Minibinder mutations against a Streptomyces RloB family protein

The target is an RloB family protein from Streptomyces.

Target sequence: MPVLVVCGARNTEPTYLRGLLASVGNRAVAVKIRICDDDPVSVVRHAIRQRDMARGHFHHVWCVLDVDEFAHLDEALRLAIDEDVEVALSNPCFELWLLLHFRDHRANISGYGQAKQHLAAHHPNYSKAAREFGFDRYRDGWPAAVERARKLARPGEEAKANPSSSMWRLVEEVVADQPRA

Starting binder: MKNEIKVKDGEVYLKLKSGATLTESNIKLYKKLIKEADSIKEKISYLLDIAADYGYIDEDEYDELYNIAYDQIQ

All structures here are computer models, and every effect on binding is predicted from them rather than measured.

1. What does L33F, in the binder's first helix, do to the starting design? Predicted affinity rises sharply. Leucine rests against target R49 and M53, whereas phenylalanine lies against target D52 and M53, and its broad ring may cover this helical surface better. Elsewhere, binder N26 and Y30 lose their contacts with target M53, and binder K41 trades a hydrogen bond to the backbone of target D37 for packing against target D38. The mutant becomes the incumbent, the design on which further mutations are made.

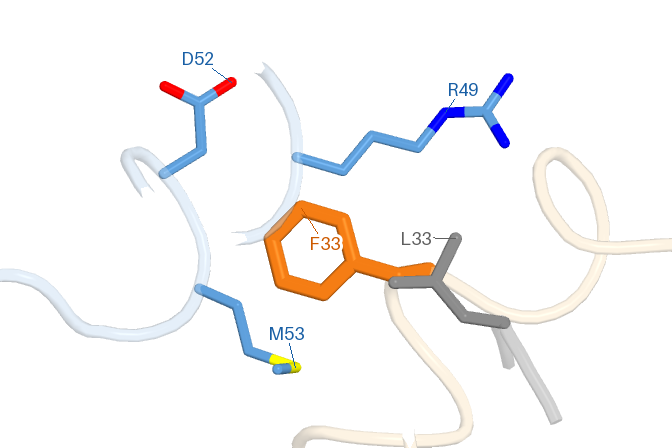
L33F beside target R49, D52 and M53, with the old side chain gray, the new one orange and target residues blue. Here and below, any dashes link polar atoms that lie close in one sampled model; the text follows the consensus of the predictions, so the two can differ.

2. How does F33L+A51L+Y70K, with a mutation in each of three helices, compare with the incumbent? It is predicted to bind much worse. Leucine at 33 keeps target M53 but loses D52, and binder position 51 has no stable contact before or after. Lysine at 70 lies against target R10 and D37, as tyrosine does, and adds a hydrogen bond to the latter's backbone. Undoing the previous gain is a plausible cause, but the three effects cannot be separated.

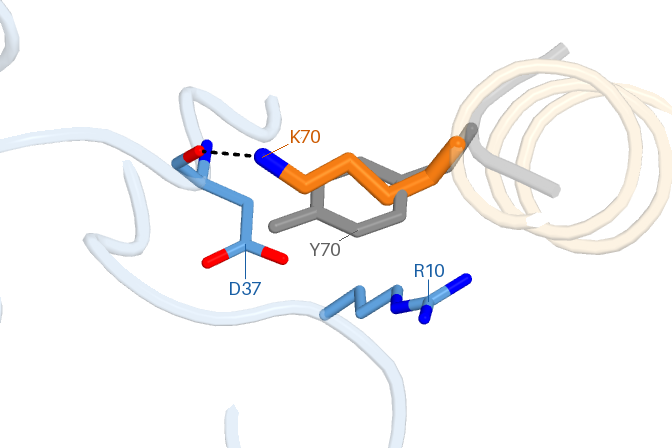
Y70K with target R10 and D37.

3. Does the conservative mutation K41R, in the second helix, make a difference? Yes, predicted affinity decreases. Lysine leans on target D38, but arginine finds no lasting partner despite its identical charge. Binder L29 also parts from target M53, and binder S45 loses its hydrogen bond to the backbone of target I35. The bulkier guanidinium group may fit poorly enough to unsettle the wider interface.

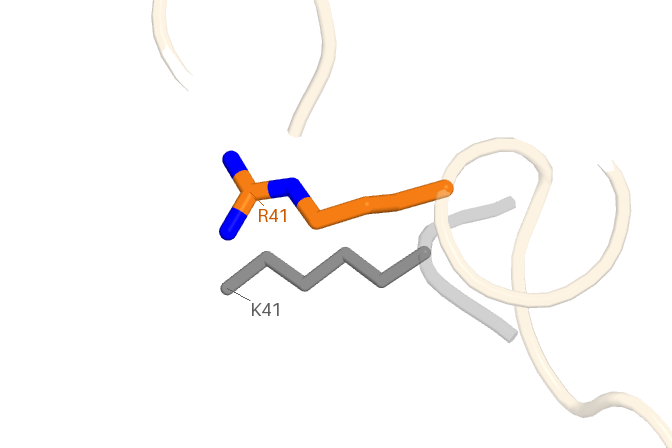
K41R, with the old binder superimposed on the new pose and no target residue near enough to draw.

4. What follows from K41G+Y66W+D71E, spanning the second and third helices? The calculation strongly disfavors it. Glycine gives up the lysine's contact with target D38. Binder Y66 touches target R10, I35 and D37 and hydrogen-bonds to the D37 backbone, while tryptophan here retains only I35. The salt bridge from binder D71 to target R131 fades to a glancing contact with glutamate. All three sites lose something, so none can take the blame alone.

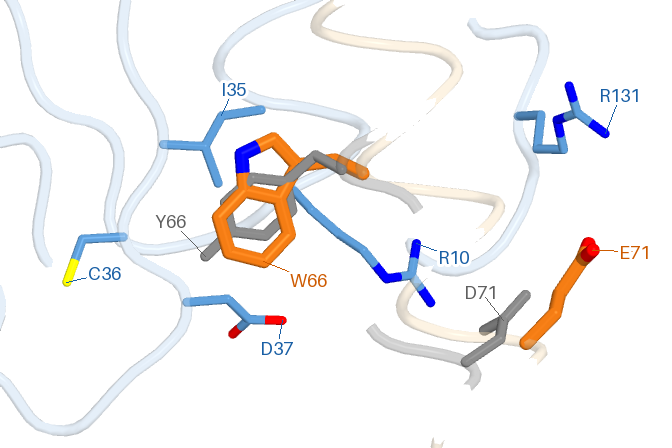
Y66W and D71E among target R10, I35, C36, D37 and R131.

5. How does the binder fare with F33G in its first helix? It is predicted to bind worse. Glycine has no side chain to replace the ring against target D52 and M53, although binder Y30 regains contact with the methionine. Since both leucine and glycine trail phenylalanine, the aromatic ring itself seems useful on this patch.

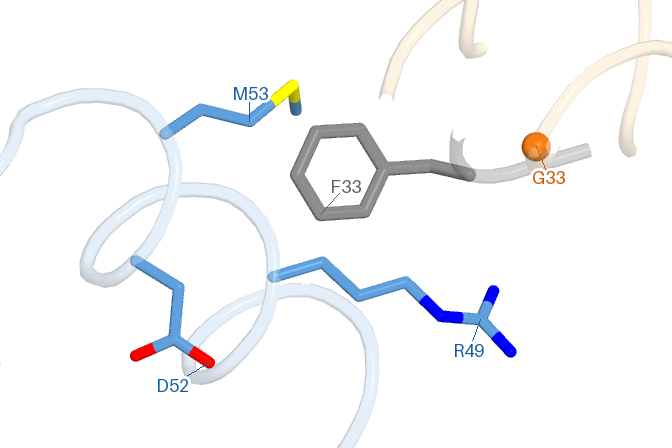
F33G with target R49, D52 and M53.

6. What is the effect of D63N, which turns an acid in the third helix into an amide? Predicted affinity falls. Aspartate sits against target R18 and forms a salt bridge with it. Asparagine preserves the packing but offers only a neutral hydrogen bond, which may be a poorer way to engage the arginine in this incumbent.

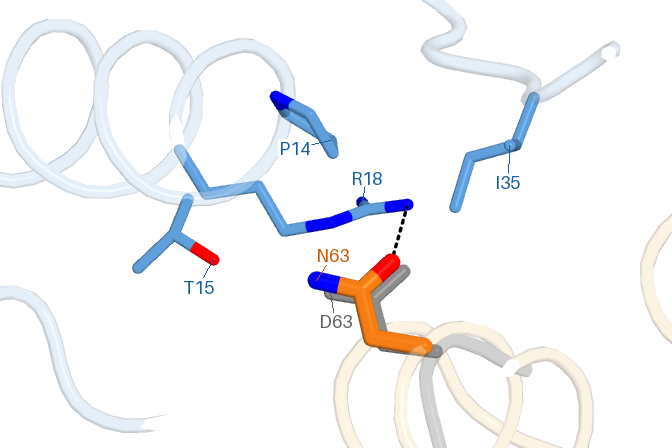
D63N near target P14, T15, R18 and I35.

7. Where does Y62G, also in the third helix, leave predicted affinity? Far below the incumbent's. Tyrosine lies across R34 and I35 on a target strand and hydrogen-bonds to the I35 backbone, and glycine does neither. New salt bridges, from binder D38 to target R45 and from binder E59 to target R34, do not compensate. The loss probably reflects the missing ring and hydrogen bond, perhaps compounded by glycine's low helix propensity.

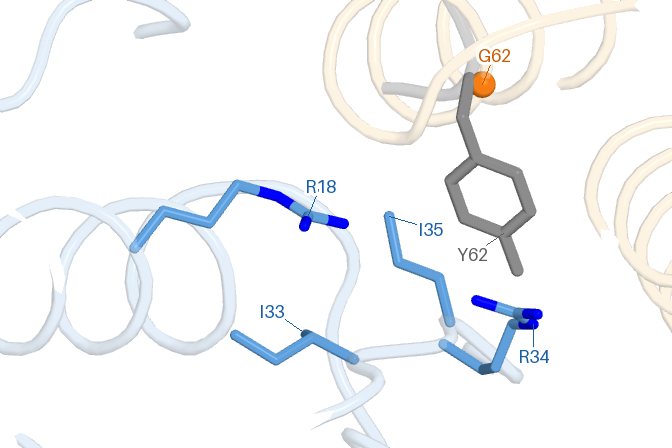
Y62G alongside target R18, I33, R34 and I35.

8. How does the calculation treat D63S, which puts a small hydroxyl side chain in the third helix? It disfavors the mutation. Serine hydrogen-bonds to target R18, but lacks the aspartate's salt bridge and packing. As with asparagine, a neutral polar partner for this arginine appears to be an imperfect substitute in the present design.

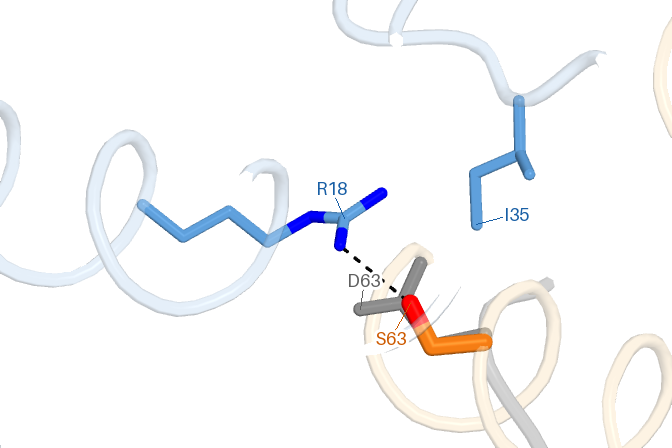
D63S with target R18 and I35.

9. What happens when A20V+K41G+D63G alters a binder strand and two helices together? Predicted affinity falls steeply. In the incumbent, binder A20 has no regular target partner, K41 touches target D38, and D63 pairs with target R18. The mutant cannot be placed reliably on the target, so there are no new contacts to interpret, and the responsible mutation is unknown.

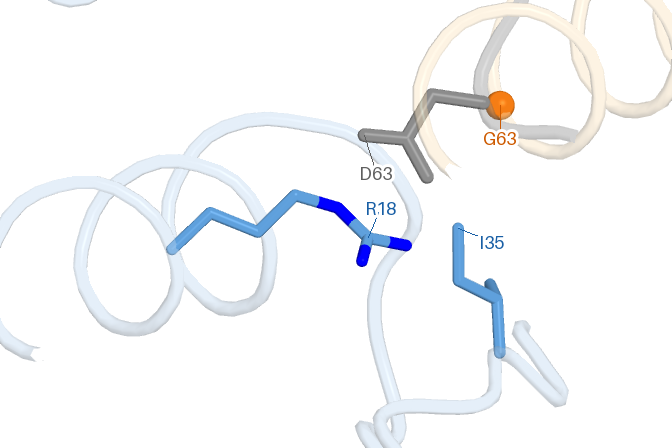
D63G near target R18 and I35, with the variant superimposed on the earlier design's pose.

10. How does E24P+I34F+Y66W, changing two loop positions and the third helix, perform? It is predicted to bind better and becomes the incumbent. Binder positions 24 and 34 make no consistent target contact in either form. Tryptophan keeps the tyrosine's packing with target R10, I35 and D37, adds C36, and hydrogen-bonds to the backbone of I35 instead of D37. Binder S45 also gains target C36, while binder Y70 loses target D37. The larger ring may cover the strand more fully, but it does not do so in round 4, and the loop mutations could contribute indirectly.

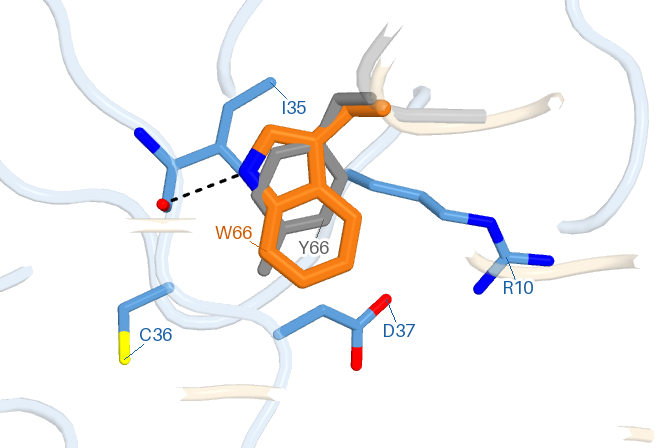
Y66W with target R10, I35, C36 and D37.

11. What does D63G do by itself in the new incumbent's third helix? Predicted affinity is essentially unchanged, and aspartate stays. The salt bridge to target R18 disappears, and glycine merely grazes target I35. That bridge thus seems dispensable here, so lost charge cannot be a general explanation for rounds 6 and 8. The altered background may matter, but the contacts do not settle it.

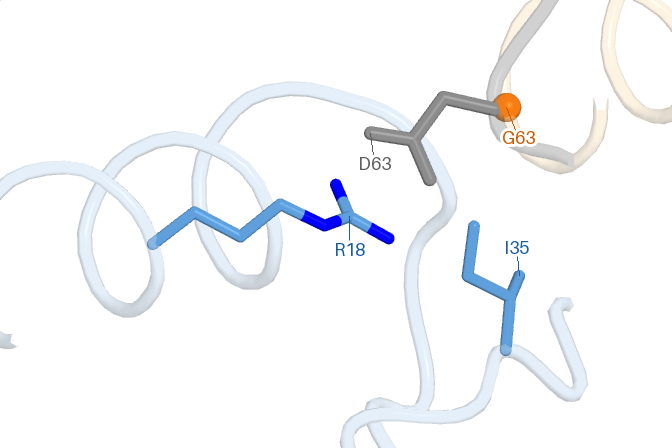
D63G beside target R18 and I35.

12. What comes of W66R, exchanging an aromatic side chain for a basic one in the third helix? The mutant is predicted to bind far worse. Arginine still touches target I35, but loses the hydrogen bond to its backbone and the packing with target R10, C36 and D37. Binder K41, E42 and S45 also lose packing contacts. A flexible chain probably cannot fill the ring's place, and its charge may be unwelcome near target R10.

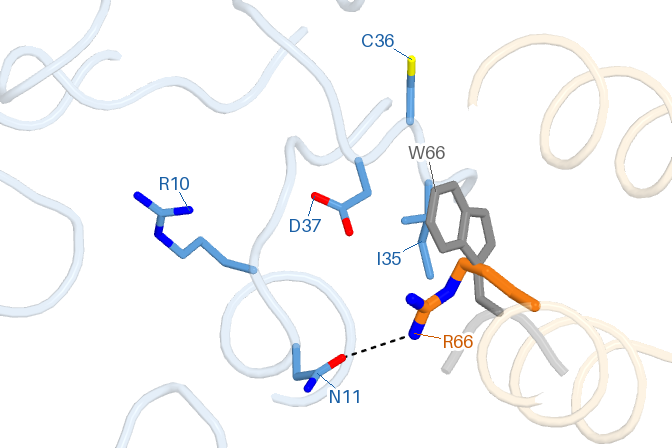
W66R among target R10, N11, I35, C36 and D37.

13. How does K41G fare as a single mutation in the second helix? Predicted affinity increases, and the mutation is carried forward. In place of the lysine's packing, the glycine backbone hydrogen-bonds to target D38. Binder S39 gains a hydrogen bond to target S42, and binder E42 no longer sits near the like charge of target D38. Binder Y70 regains target D37, though binder W66 loses target R10. Removing the side chain may let the helix seat more comfortably, a benefit not apparent from the combinations in rounds 4 and 9.

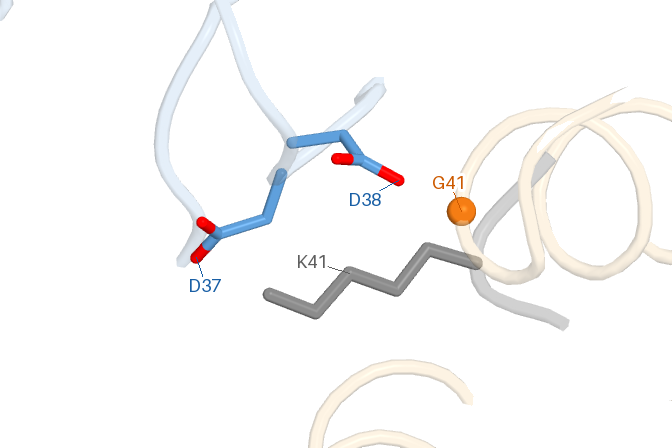
K41G with target D37 and D38.

14. Does D71E, lengthening an acid late in the third helix by one carbon, change anything? Yes, it is disfavored by the calculation. Neither aspartate nor glutamate holds a persistent target contact in this design, so the contacts do not explain the decline.

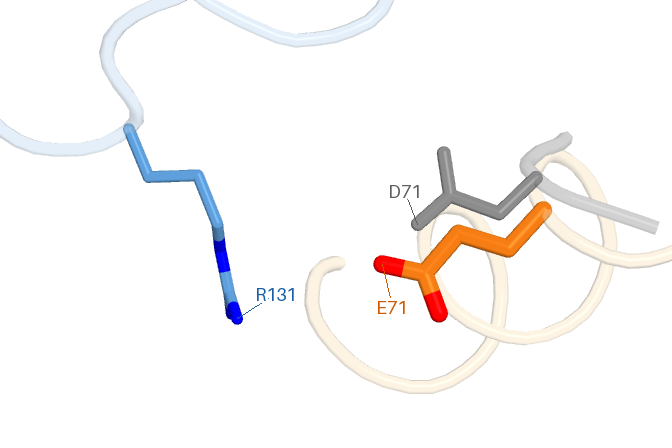
D71E and target R131.

15. What does W66R do now that the binder carries G41? Predicted affinity again decreases greatly. The mutation removes a ring that covers target I35, C36 and D37 and hydrogen-bonds to the I35 backbone, and this time the model finds no dependable binding arrangement. Similar outcomes in two backgrounds suggest that arginine is a poor match for the site.

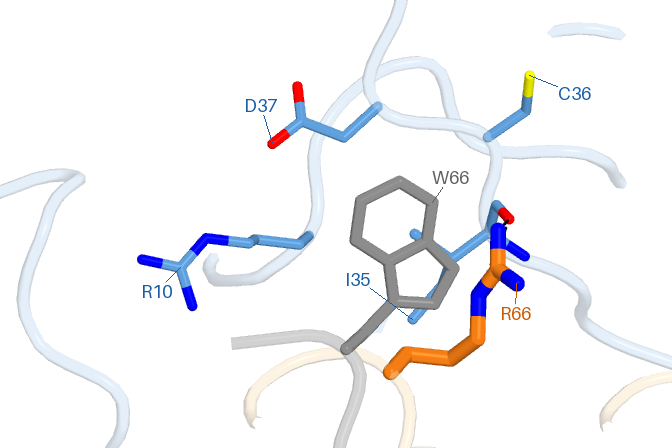
W66R with target R10, I35, C36 and D37.

16. How does F33Q+E59R+Y70W, across the first and third helices, compare with the incumbent? It is heavily disfavored by the calculation. Before mutation, binder F33 covers target R49, D52 and M53, binder E59 forms a salt bridge with target R18, and binder Y70 rests on target R10 and D37. The mutant's position on the target is uncertain. Losing the ring at 33 and placing a positive charge opposite target R18 are both plausible causes, but neither is isolated.

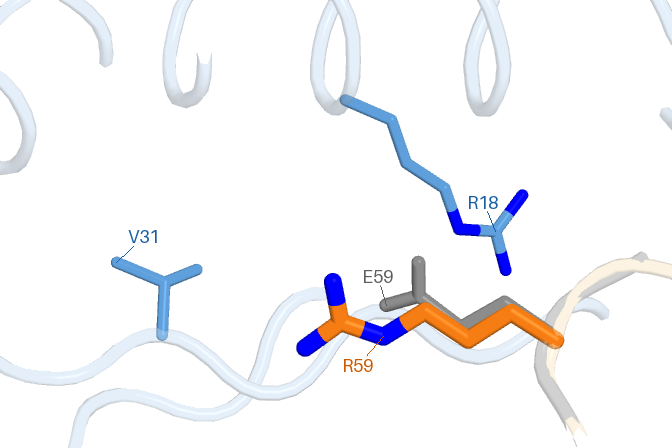
E59R near target R18 and V31, with the variant overlaid on the earlier design's pose.

17. What is the result of N67W in the third helix? The binder is predicted to bind much worse. Asparagine hydrogen-bonds to R10 and N11 in a target loop and nestles against the arginine. No trustworthy complex emerges with tryptophan, but a large indole would presumably struggle to reproduce the compact amide's bonds and could crowd the loop.

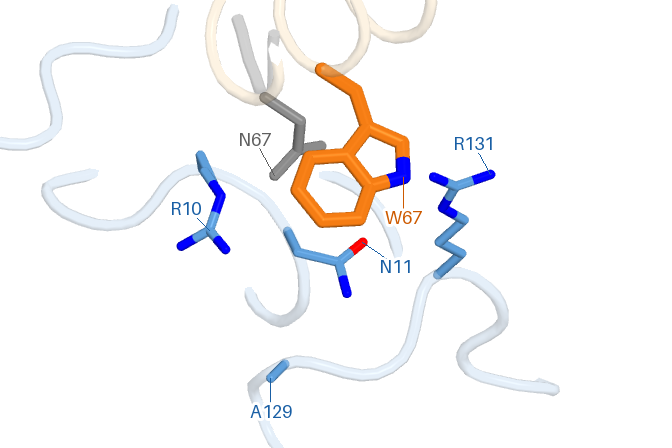
N67W among target R10, N11, A129 and R131.

The best design overall is the incumbent from round 13, carrying E24P+L33F+I34F+K41G+Y66W. It is predicted to bind far better than the starting design, and its interface is modelled with confidence.

Final binder: MKNEIKVKDGEVYLKLKSGATLTPSNIKLYKKFFKEADSIGEKISYLLDIAADYGYIDEDEYDELWNIAYDQIQ

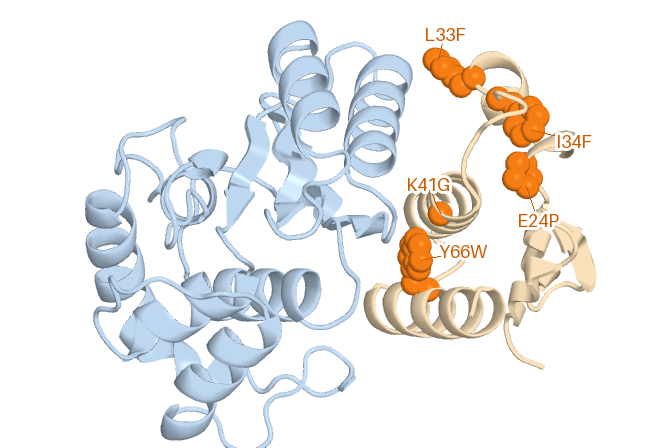
The final complex, with the target pale blue, the binder pale orange and side chains that differ from the start as orange spheres.

Against this target, the predictions favor aromatic side chains on two patches: binder F33 on the helical surface of target R49, D52 and M53, and binder Y62 and W66 along target R34 to D37, where both also hydrogen-bond to the I35 backbone. Tryptophan's advantage over tyrosine at 66 is never isolated. The predictions also favor a compact amide at binder position 67, facing target R10 and N11, and glycine at 41, whose backbone meets target D38.

Acidic binder residues complement the basic surface around these patches: D38 and E42 pair with target R49, D49 and D53 with target R34, and E59 and D63 with target R18. Of these, only position 63 is tested alone, and there aspartate is favored over asparagine and serine but ties with glycine in a later design. The calculations argue against removing the binder's rings at 33 or 62, placing arginine at 41 or 66, putting tryptophan at 67, or lengthening the acid at 71.